# Designing a minibinder against a NUDIX protein

The target was a NUDIX domain-containing protein from Eubacteriales.

Target sequence: MKLEQAIHCFKEAMIQENVSPEKGLGTEGFRFASTLIPVVNVDLLVVNEKKEILLSWRDDPYCGTGWHIPGGCIRLMETMQDRIQKTALSELGTNVSCSPEPVKVFEIFSREYREGIEDQRERAHFITLAYLCKPPKEYSIPAEKTISGKVGTLKWFSALPENLLQVQECYRKSWDEIQSRMMED

Starting binder: GETEMKPGDEFEILSTETDELKELVTVTVLYRGEEYELDFDSQFFSENEARSQVFRQLRNVVKARQ

Computed backbone of the complex, before any changes:
């Protein structure tokens, strides 16, 4: 089958199955799309009045294991602000206020072999827009997000931990600049 | 440690619930008489891989209770 014909069949299948990229492609659709173009995501640098940063526990075969800055992949036709608030709701259980523009932009490449991933191109290239955010004044971490070892567990950190997610080590190199912007508030 | 889960250890998925607003899937699991709740991004949770995805997260929560 020629590539042009295969793309036509794919488009017909999306229509027949009522797949809307704006509502999410599902797991297999997202994995496939992530092999074709860079994925754009937002990261939420959520800082409290003590100038601590909120990190979440992550453990998956694509991104690895460790504490991470919560983020979300922008869907087709979403604004950056739309995805910031959806990510805040899913990861933190609340809304946030955020800087009008990203404080940093990263290019992230997963070039090393990831065990258990059949197609190493899947979820291997991100453009990450990092936003400085603040939680609501009375925010406290929900009790269900404090369970040790559970993915999605939240914790406040005064400094980036040693077990930061390896794909986010780019933050460590820029951390002095980012901390300087946190202190300006 | 000595209570670490191994591939093939038995656990039972009791329920799977999706919160479309939060884009989360919550899986309730029974392992050795105890219930665990595990959360997954609905974009990345796969029915075909559910047992391996659950195992990966469950082993960490079980280990952390040690």
């Amino acid at each position: 089958m020629k590539l042009e014909q295969a793309i036509h069949c794919f488009k017909e299948a999306m229509i027949q199955e009522n797949v809307s990229p704006e509502k999410g492609l599902g797991t297999e659709g997202f994995r496939f799309a992530s092999t074709l173009i860079p994925v754009v995501n937002v990261d939420l640098l959520v800082v409290n009045e003590k100038k601590e940063i909120l990190l979440s526990w992550r453990d998956d075969p694509y991104c690895g294991t460790g504490w991470h800055i919560p983020g979300g992949c922008i869907r087709l036709m979403e604004t950056m602000q739309d995805r910031i608030q959806k990510t805040a709701l899913s990861e933190l259980g609340t809304n946030v206020s955020c800087s009008p523009e990203p404080v940093k932009v990263f290019e992230i490449f997963s070039r090393e072999y990831r065990e258990g991933i059949e197609d190493q191109r899947e979820r291997a290239h991100f453009i990450t827009l990092a936003y400085l955010c603040k939680p609501p004044k009375e925010y406290s971490i929900p009790a269900e997000k404090t369970i040790s070892g559970k993915v999605g567990t939240l914790k406040w950190f005064s400094a980036l931990p040693e077990n930061l997610l390896q794909v986010q080590e780019c933050y460590r190199k820029s951390w002095d600049e980012i901390q300087s912007r946190m202190m300006e508030d | 440690g000595e209570t670490e889960m191994k591939p093939g250890d038995e656990f039972e998925i009791l329920s799977t619930e999706t919160d479309e607003l939060k884009e989360l899937v919550t899986v309730t699991v029974l392992y050795r008489g105890e219930e665990y709740e595990l959360d997954f991004d609905s974009q990345f949770f796969s029915e075909n891989e559910a047992r391996s995805q659950v195992f990966r997260q469950l082993r960490n929560v079980v280990k952390a209770r040690q």

All structures and binding outcomes here were computed predictions, not laboratory measurements.

## 1. Glu23 to Leu, Phe44 to Leu

The binder's Glu23, on a strand, formed salt bridges with target Arg75 and Arg83, while its loop residue Phe44 lay against target Phe30 and Arg123. After both became leucine, predicted binding was far looser. The mutant could not be placed reliably. Leucine cannot pair with arginine's charge, a plausible cost at either position.

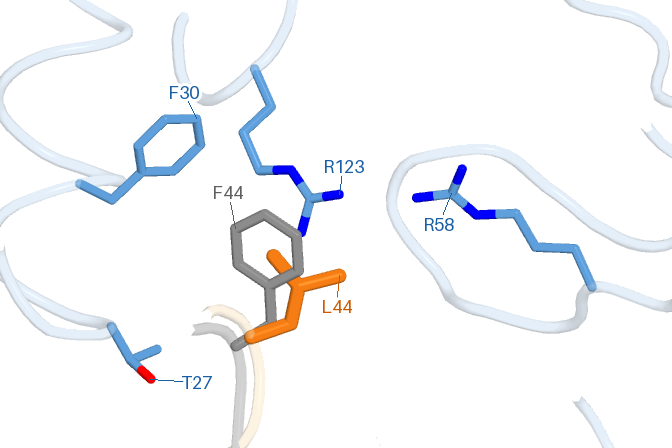
Phe44 to Leu, overlaid on the earlier pose near target Phe30 and Arg123, with the old side chain gray, the new orange and the target blue. Dashes in these pictures mark polar contacts in a single prediction; the text follows the consensus of the predictions, so the two can differ.

## 2. Gln43 to Asp, Ser46 to Tyr

In the same binder loop, Gln43 hydrogen-bonded through its backbone to target Thr27 and touched Phe30, while Ser46 rested against Thr27. With these swaps, the modelled hold was much less firm. No dependable pose emerged. Aspartate's charge or tyrosine's bulk may have disturbed the loop's fit.

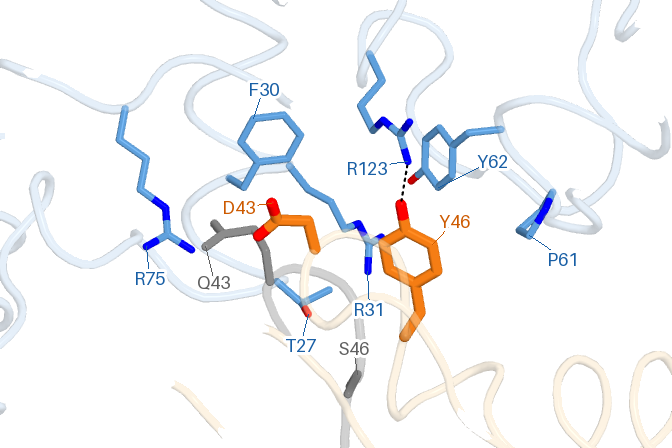
Gln43 to Asp and Ser46 to Tyr near target Thr27 and Phe30.

## 3. Glu23 to Gln, Ser46 to Ile

Binder Glu23 paired with the target's arginines, and Ser46 touched its Thr27. With glutamine and isoleucine in place, predicted engagement fell far below the baseline's. The binder's position was uncertain. Glutamine keeps glutamate's length without its charge, which may have mattered, though isoleucine could equally have crowded the loop.

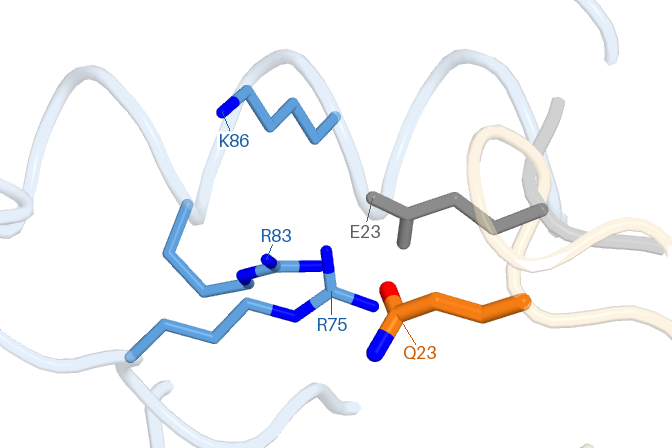
Glu23 to Gln beside target Arg75, Arg83 and Lys86.

## 4. Glu23 to Asp, Ala64 to Leu

This mutant shortened the binder's salt-bridging Glu23 and enlarged Ala64, a helix residue touching target Ser148. After these swaps, the binder was expected to bind much more loosely. Its placement was unresolved. Aspartate perhaps lacked the necessary reach, or leucine lacked room.

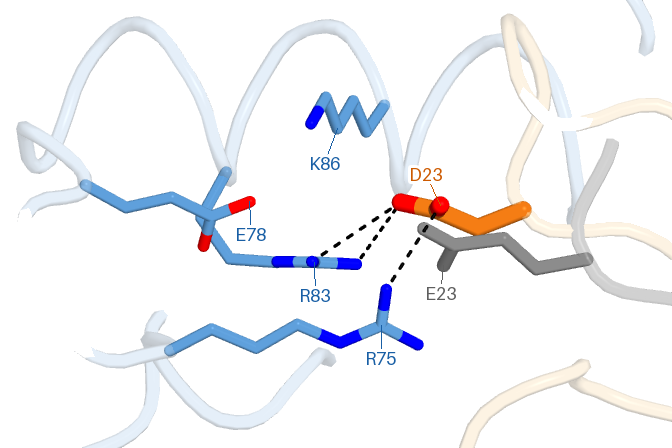
Glu23 to Asp beside target Arg75, Glu78, Arg83 and Lys86.

## 5. Lys22 to Leu, Phe44 to Glu

The binder's loop residue Lys22 leaned on target Leu89, and Phe44 on target Phe30 and Arg123. With both swaps, the binder was predicted to hold more firmly, and this mutant became the baseline.

Leu22 kept the Leu89 contact, a natural hydrophobic match. Glu44 formed salt bridges with target Arg58 and Arg123, despite the like charge of nearby Asp60, and its backbone bonded to Thr27. Binder Gln43 traded one bond with Thr27 for one to the target's Leu25 backbone. Charge pairing probably helped, but neither swap was tested alone.

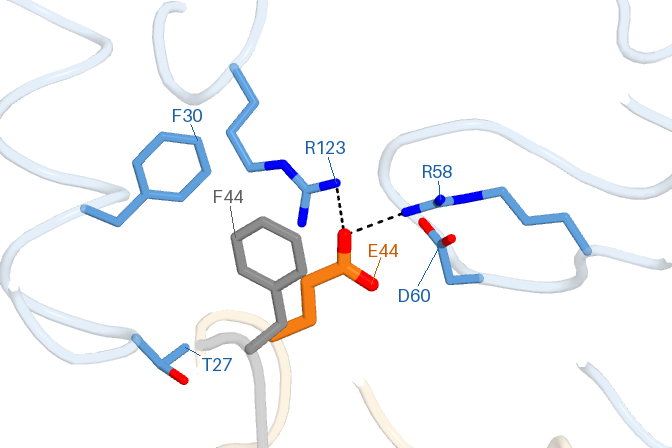
Phe44 to Glu among target Thr27, Phe30, Arg58, Asp60 and Arg123.

## 6. Ser42 to Glu, Glu49 to Val

In the binder's loop, Ser42's backbone bonded to target Thr27, and Glu49 paired with target Arg31 close to the acidic Glu28. With the swaps in place, modelled engagement was far worse. No trustworthy complex resulted. Valine gave up a salt bridge, and the larger Glu42 may have unsettled the loop.

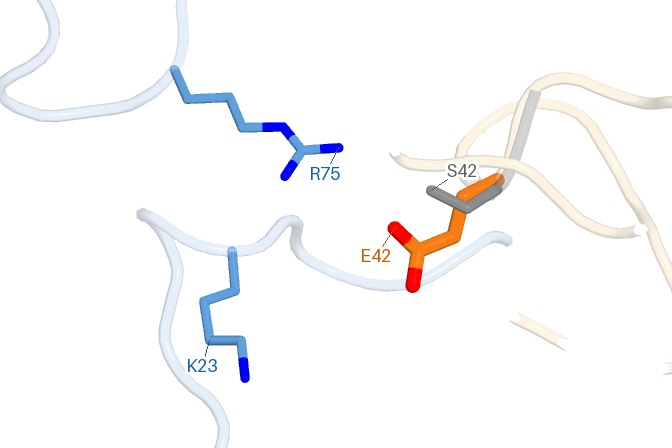
Ser42 to Glu near target Lys23 and Arg75.

## 7. Leu22 to Glu, Arg56 to His

Binder Leu22 touched target Leu89. Arg56, on the binder's helix, lay along target Asp59, Asp60 and Pro61, pairing with Asp59's charge and bonding to Asp60's backbone. After both swaps, much looser binding was predicted. The pose was indeterminate. Histidine, shorter and mostly neutral, was probably a poor substitute, and glutamate ill suits a hydrophobic neighbour.

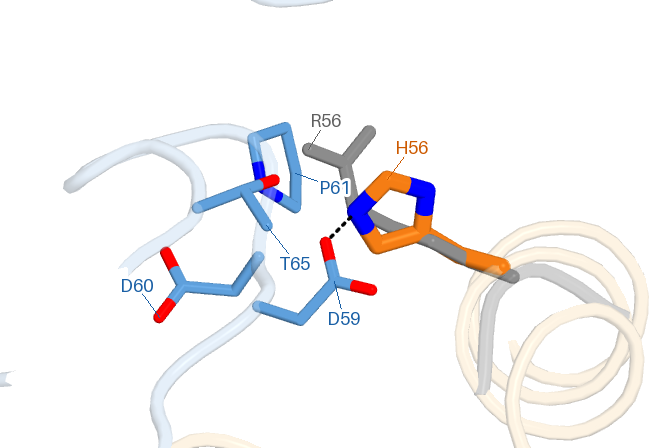
Arg56 to His near target Asp59, Asp60, Pro61 and Thr65.

## 8. Phe45 to Tyr, Asn60 to Gly

The backbone of binder Phe45 bonded to target Thr27, while Asn60, in the helix, bonded to target Asp59 and touched Gly149. With these swaps, the computed hold was less firm.

Tyr45 only grazed target Thr27, Asp60 and Pro61, and Gly60 merely brushed Gly149. Binder residues 43 to 45 lost their backbone bonds to Thr27, although Ser46 gained one and Gln43 reached target Arg75. That rearrangement may have caused the decline.

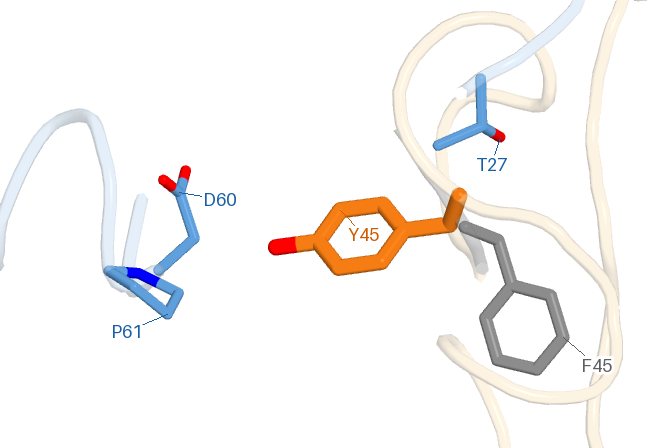
Phe45 to Tyr near target Thr27, Asp60 and Pro61.

## 9. Glu23 to Asp, Arg56 to Ala

Binder Glu23 now paired with target Arg75, Arg83 and Lys86, and Arg56 with Asp59. With aspartate and alanine in place, the target was predicted to be engaged far worse than by the baseline.

Asp23 kept only Arg83, and Ala56 had no lasting partner. The binder shifted, its Asp41 finding target Arg75 while its Asp39 lost target Lys150. Both positions seemed to need long, charged side chains, though their effects were not separated.

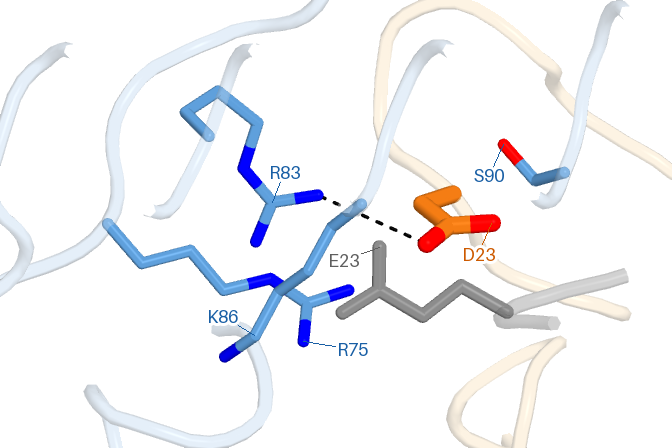
Glu23 to Asp near target Arg75, Arg83, Lys86 and Ser90.

## 10. Gln43 to Val, Val61 to Ser

Binder Gln43 bonded to target Leu25 and Thr27 and touched Gly26 and Phe30, while Val61, in the helix, rested on target Lys150. After these swaps, expected binding was much looser. No clear arrangement was found. Valine lacks glutamine's hydrogen-bonding amide, and serine offers little to lysine's hydrocarbon stem, so either could have been responsible.

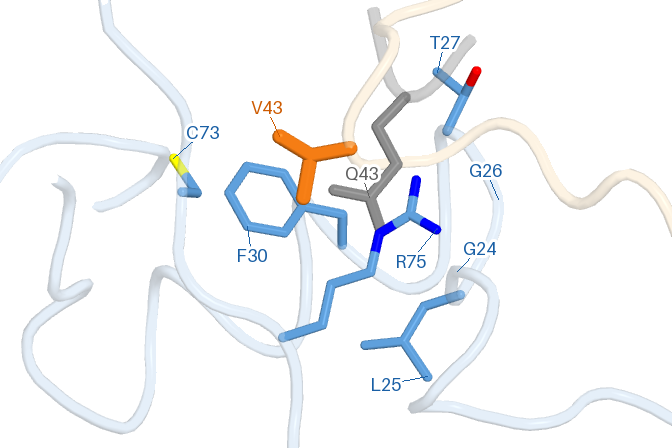
Gln43 to Val near target Leu25, Gly26, Thr27 and Phe30.

## 11. Leu24 to Gly, Val61 to Ile

The binder's strand residue Leu24 scarcely met target Ser90, and Val61 lay against target Lys150. With both swaps, the predicted hold was firmer, making this mutant the baseline. Gly24 had no persistent partner, and Ile61 still touched Lys150. The contacts did not explain the gain.

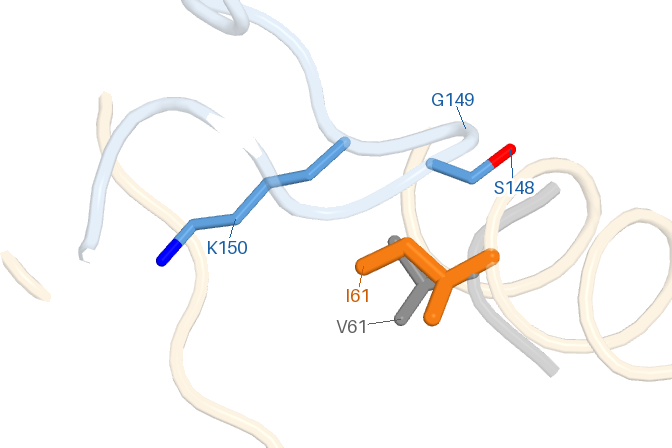
Val61 to Ile beside target Ser148, Gly149 and Lys150.

## 12. Glu44 to Gln, Ser46 to Glu

Binder Glu44 paired with target Arg58 and Arg123, while Ser46 lightly brushed target Thr27, Glu28 and Arg31. With the swaps in place, computed engagement was far poorer. The mutant had no credible placement. Neutralising position 44 was a likely cost, but this mutant also enlarged Ser46, as other much weaker ones had.

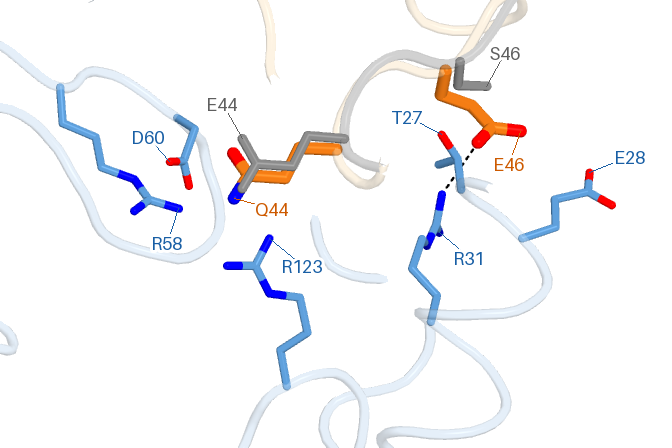
Glu44 to Gln and Ser46 to Glu near target Glu28, Arg31, Arg58 and Arg123.

## 13. Gln43 to Val, Phe45 to Tyr

Binder Gln43 touched target Gly24, Gly26 and Phe30 and bonded to Leu25 and Thr27. Phe45's backbone also bonded to Thr27. After these swaps, the binder was predicted to bind far more loosely.

Val43 retained only Phe30. Tyr45 kept its backbone bond and Ser46 gained one, but binder Arg56 lost target Asp60 and Pro61. Valine probably stripped away useful contacts, while tyrosine may have disturbed the Arg56 site.

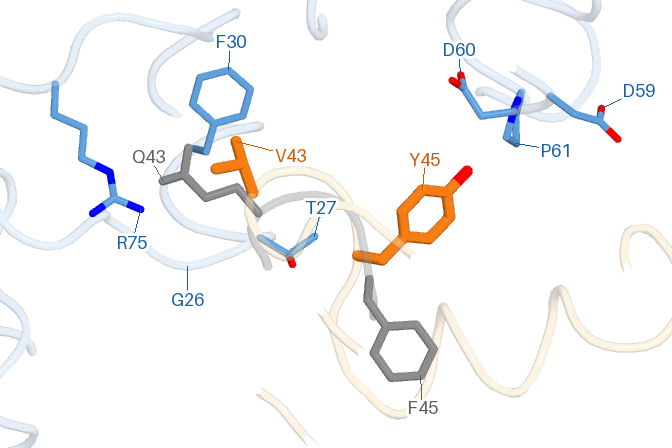
Gln43 to Val and Phe45 to Tyr near target Thr27, Phe30, Asp60 and Pro61.

## 14. Asn60 to Gly, Ile61 to Val

Binder Asn60 bonded to target Asp59 and touched Gly149, and Ile61 lay against target Lys150. With both swaps, the modelled hold was firmer, and this mutant became the baseline.

Gly60 only skimmed Gly149, Val61 kept Lys150, and binder Arg56 gained a hydrogen bond to target Thr65. Removing asparagine perhaps gave Arg56 room, although that bond had not appeared in mutant 8, which also carried Gly60. In hindsight, Tyr45 was the likelier liability there.

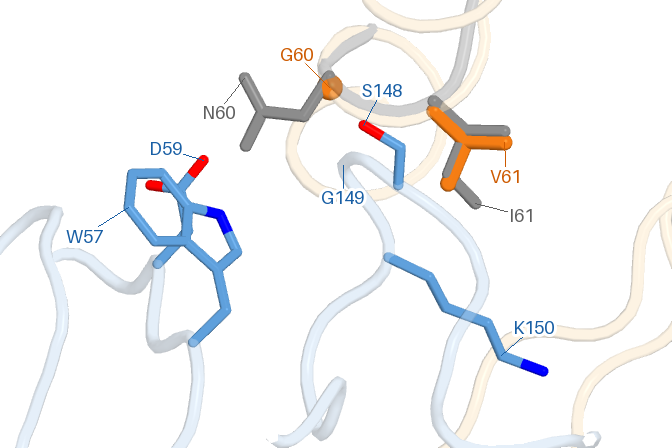
Ile61 to Val and Asn60 to Gly near target Asp59, Gly149 and Lys150.

## 15. Phe45 to Met, Arg56 to Gly

Binder Phe45 bonded through its backbone to target Thr27, and Arg56 engaged target Asp59, Asp60, Pro61 and Thr65. With methionine and glycine in place, predicted engagement was far below the baseline's. The pose could not be established. Losing arginine's network was a likely cause, though methionine may have contributed.

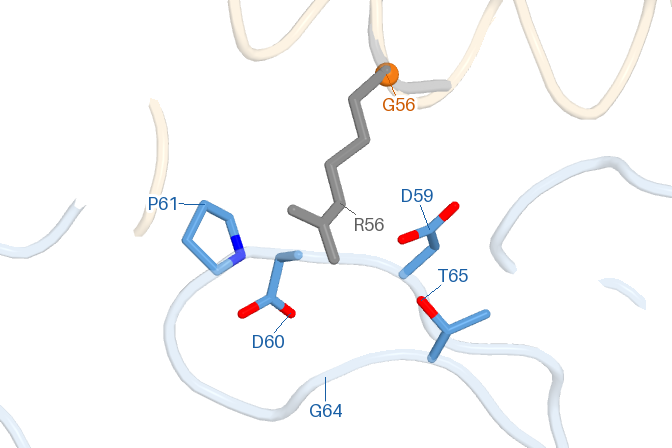
Arg56 to Gly, overlaid on the earlier pose near target Asp59, Asp60, Pro61 and Thr65.

## What the predictions favored

Mutant 14 was the best design, with a confidently modelled interface and far better predicted binding than the starting binder. It carried Lys22 to Leu, Leu24 to Gly, Phe44 to Glu and Asn60 to Gly.

Final binder: GETEMKPGDEFEILSTETDELLEGVTVTVLYRGEEYELDFDSQEFSENEARSQVFRQLRGVVKARQ

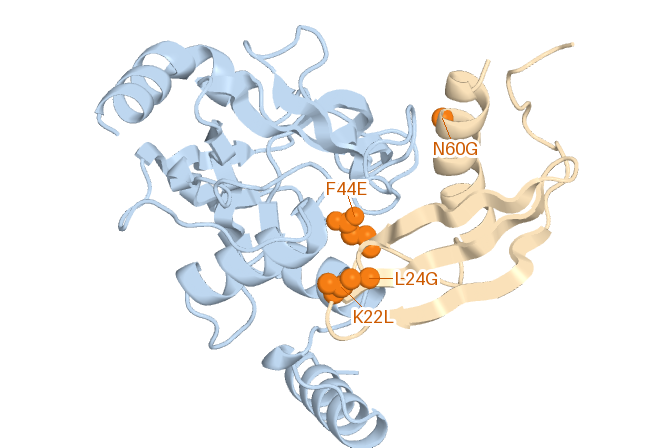
The final complex, with the target pale blue, the binder pale orange and side chains that differ from the start as orange spheres.

Since swaps came in pairs, each preference was an inference. The predictions favored long, charged binder side chains facing opposite charges: Glu23 against target Arg75 and Arg83, Glu44 against Arg58 and Arg123, and Arg56 against Asp59. Binder Glu49 and Asp39 added salt bridges to target Arg31 and Lys150.

They also favored a binder loop, Ser42 to Phe45, whose backbone gripped target Thr27, with Gln43's amide reaching the Leu25 backbone. Hydrophobic residues suited the other contacts: leucine at 22 against target Leu89, and valine or isoleucine at 61 against target Lys150. Glycine was accommodated at 24 and 60.

The changes to avoid, by these predictions, were shortening or neutralising the binder's Glu23 or Arg56, removing Glu44's charge, replacing Gln43 or Phe45, and enlarging Ser46.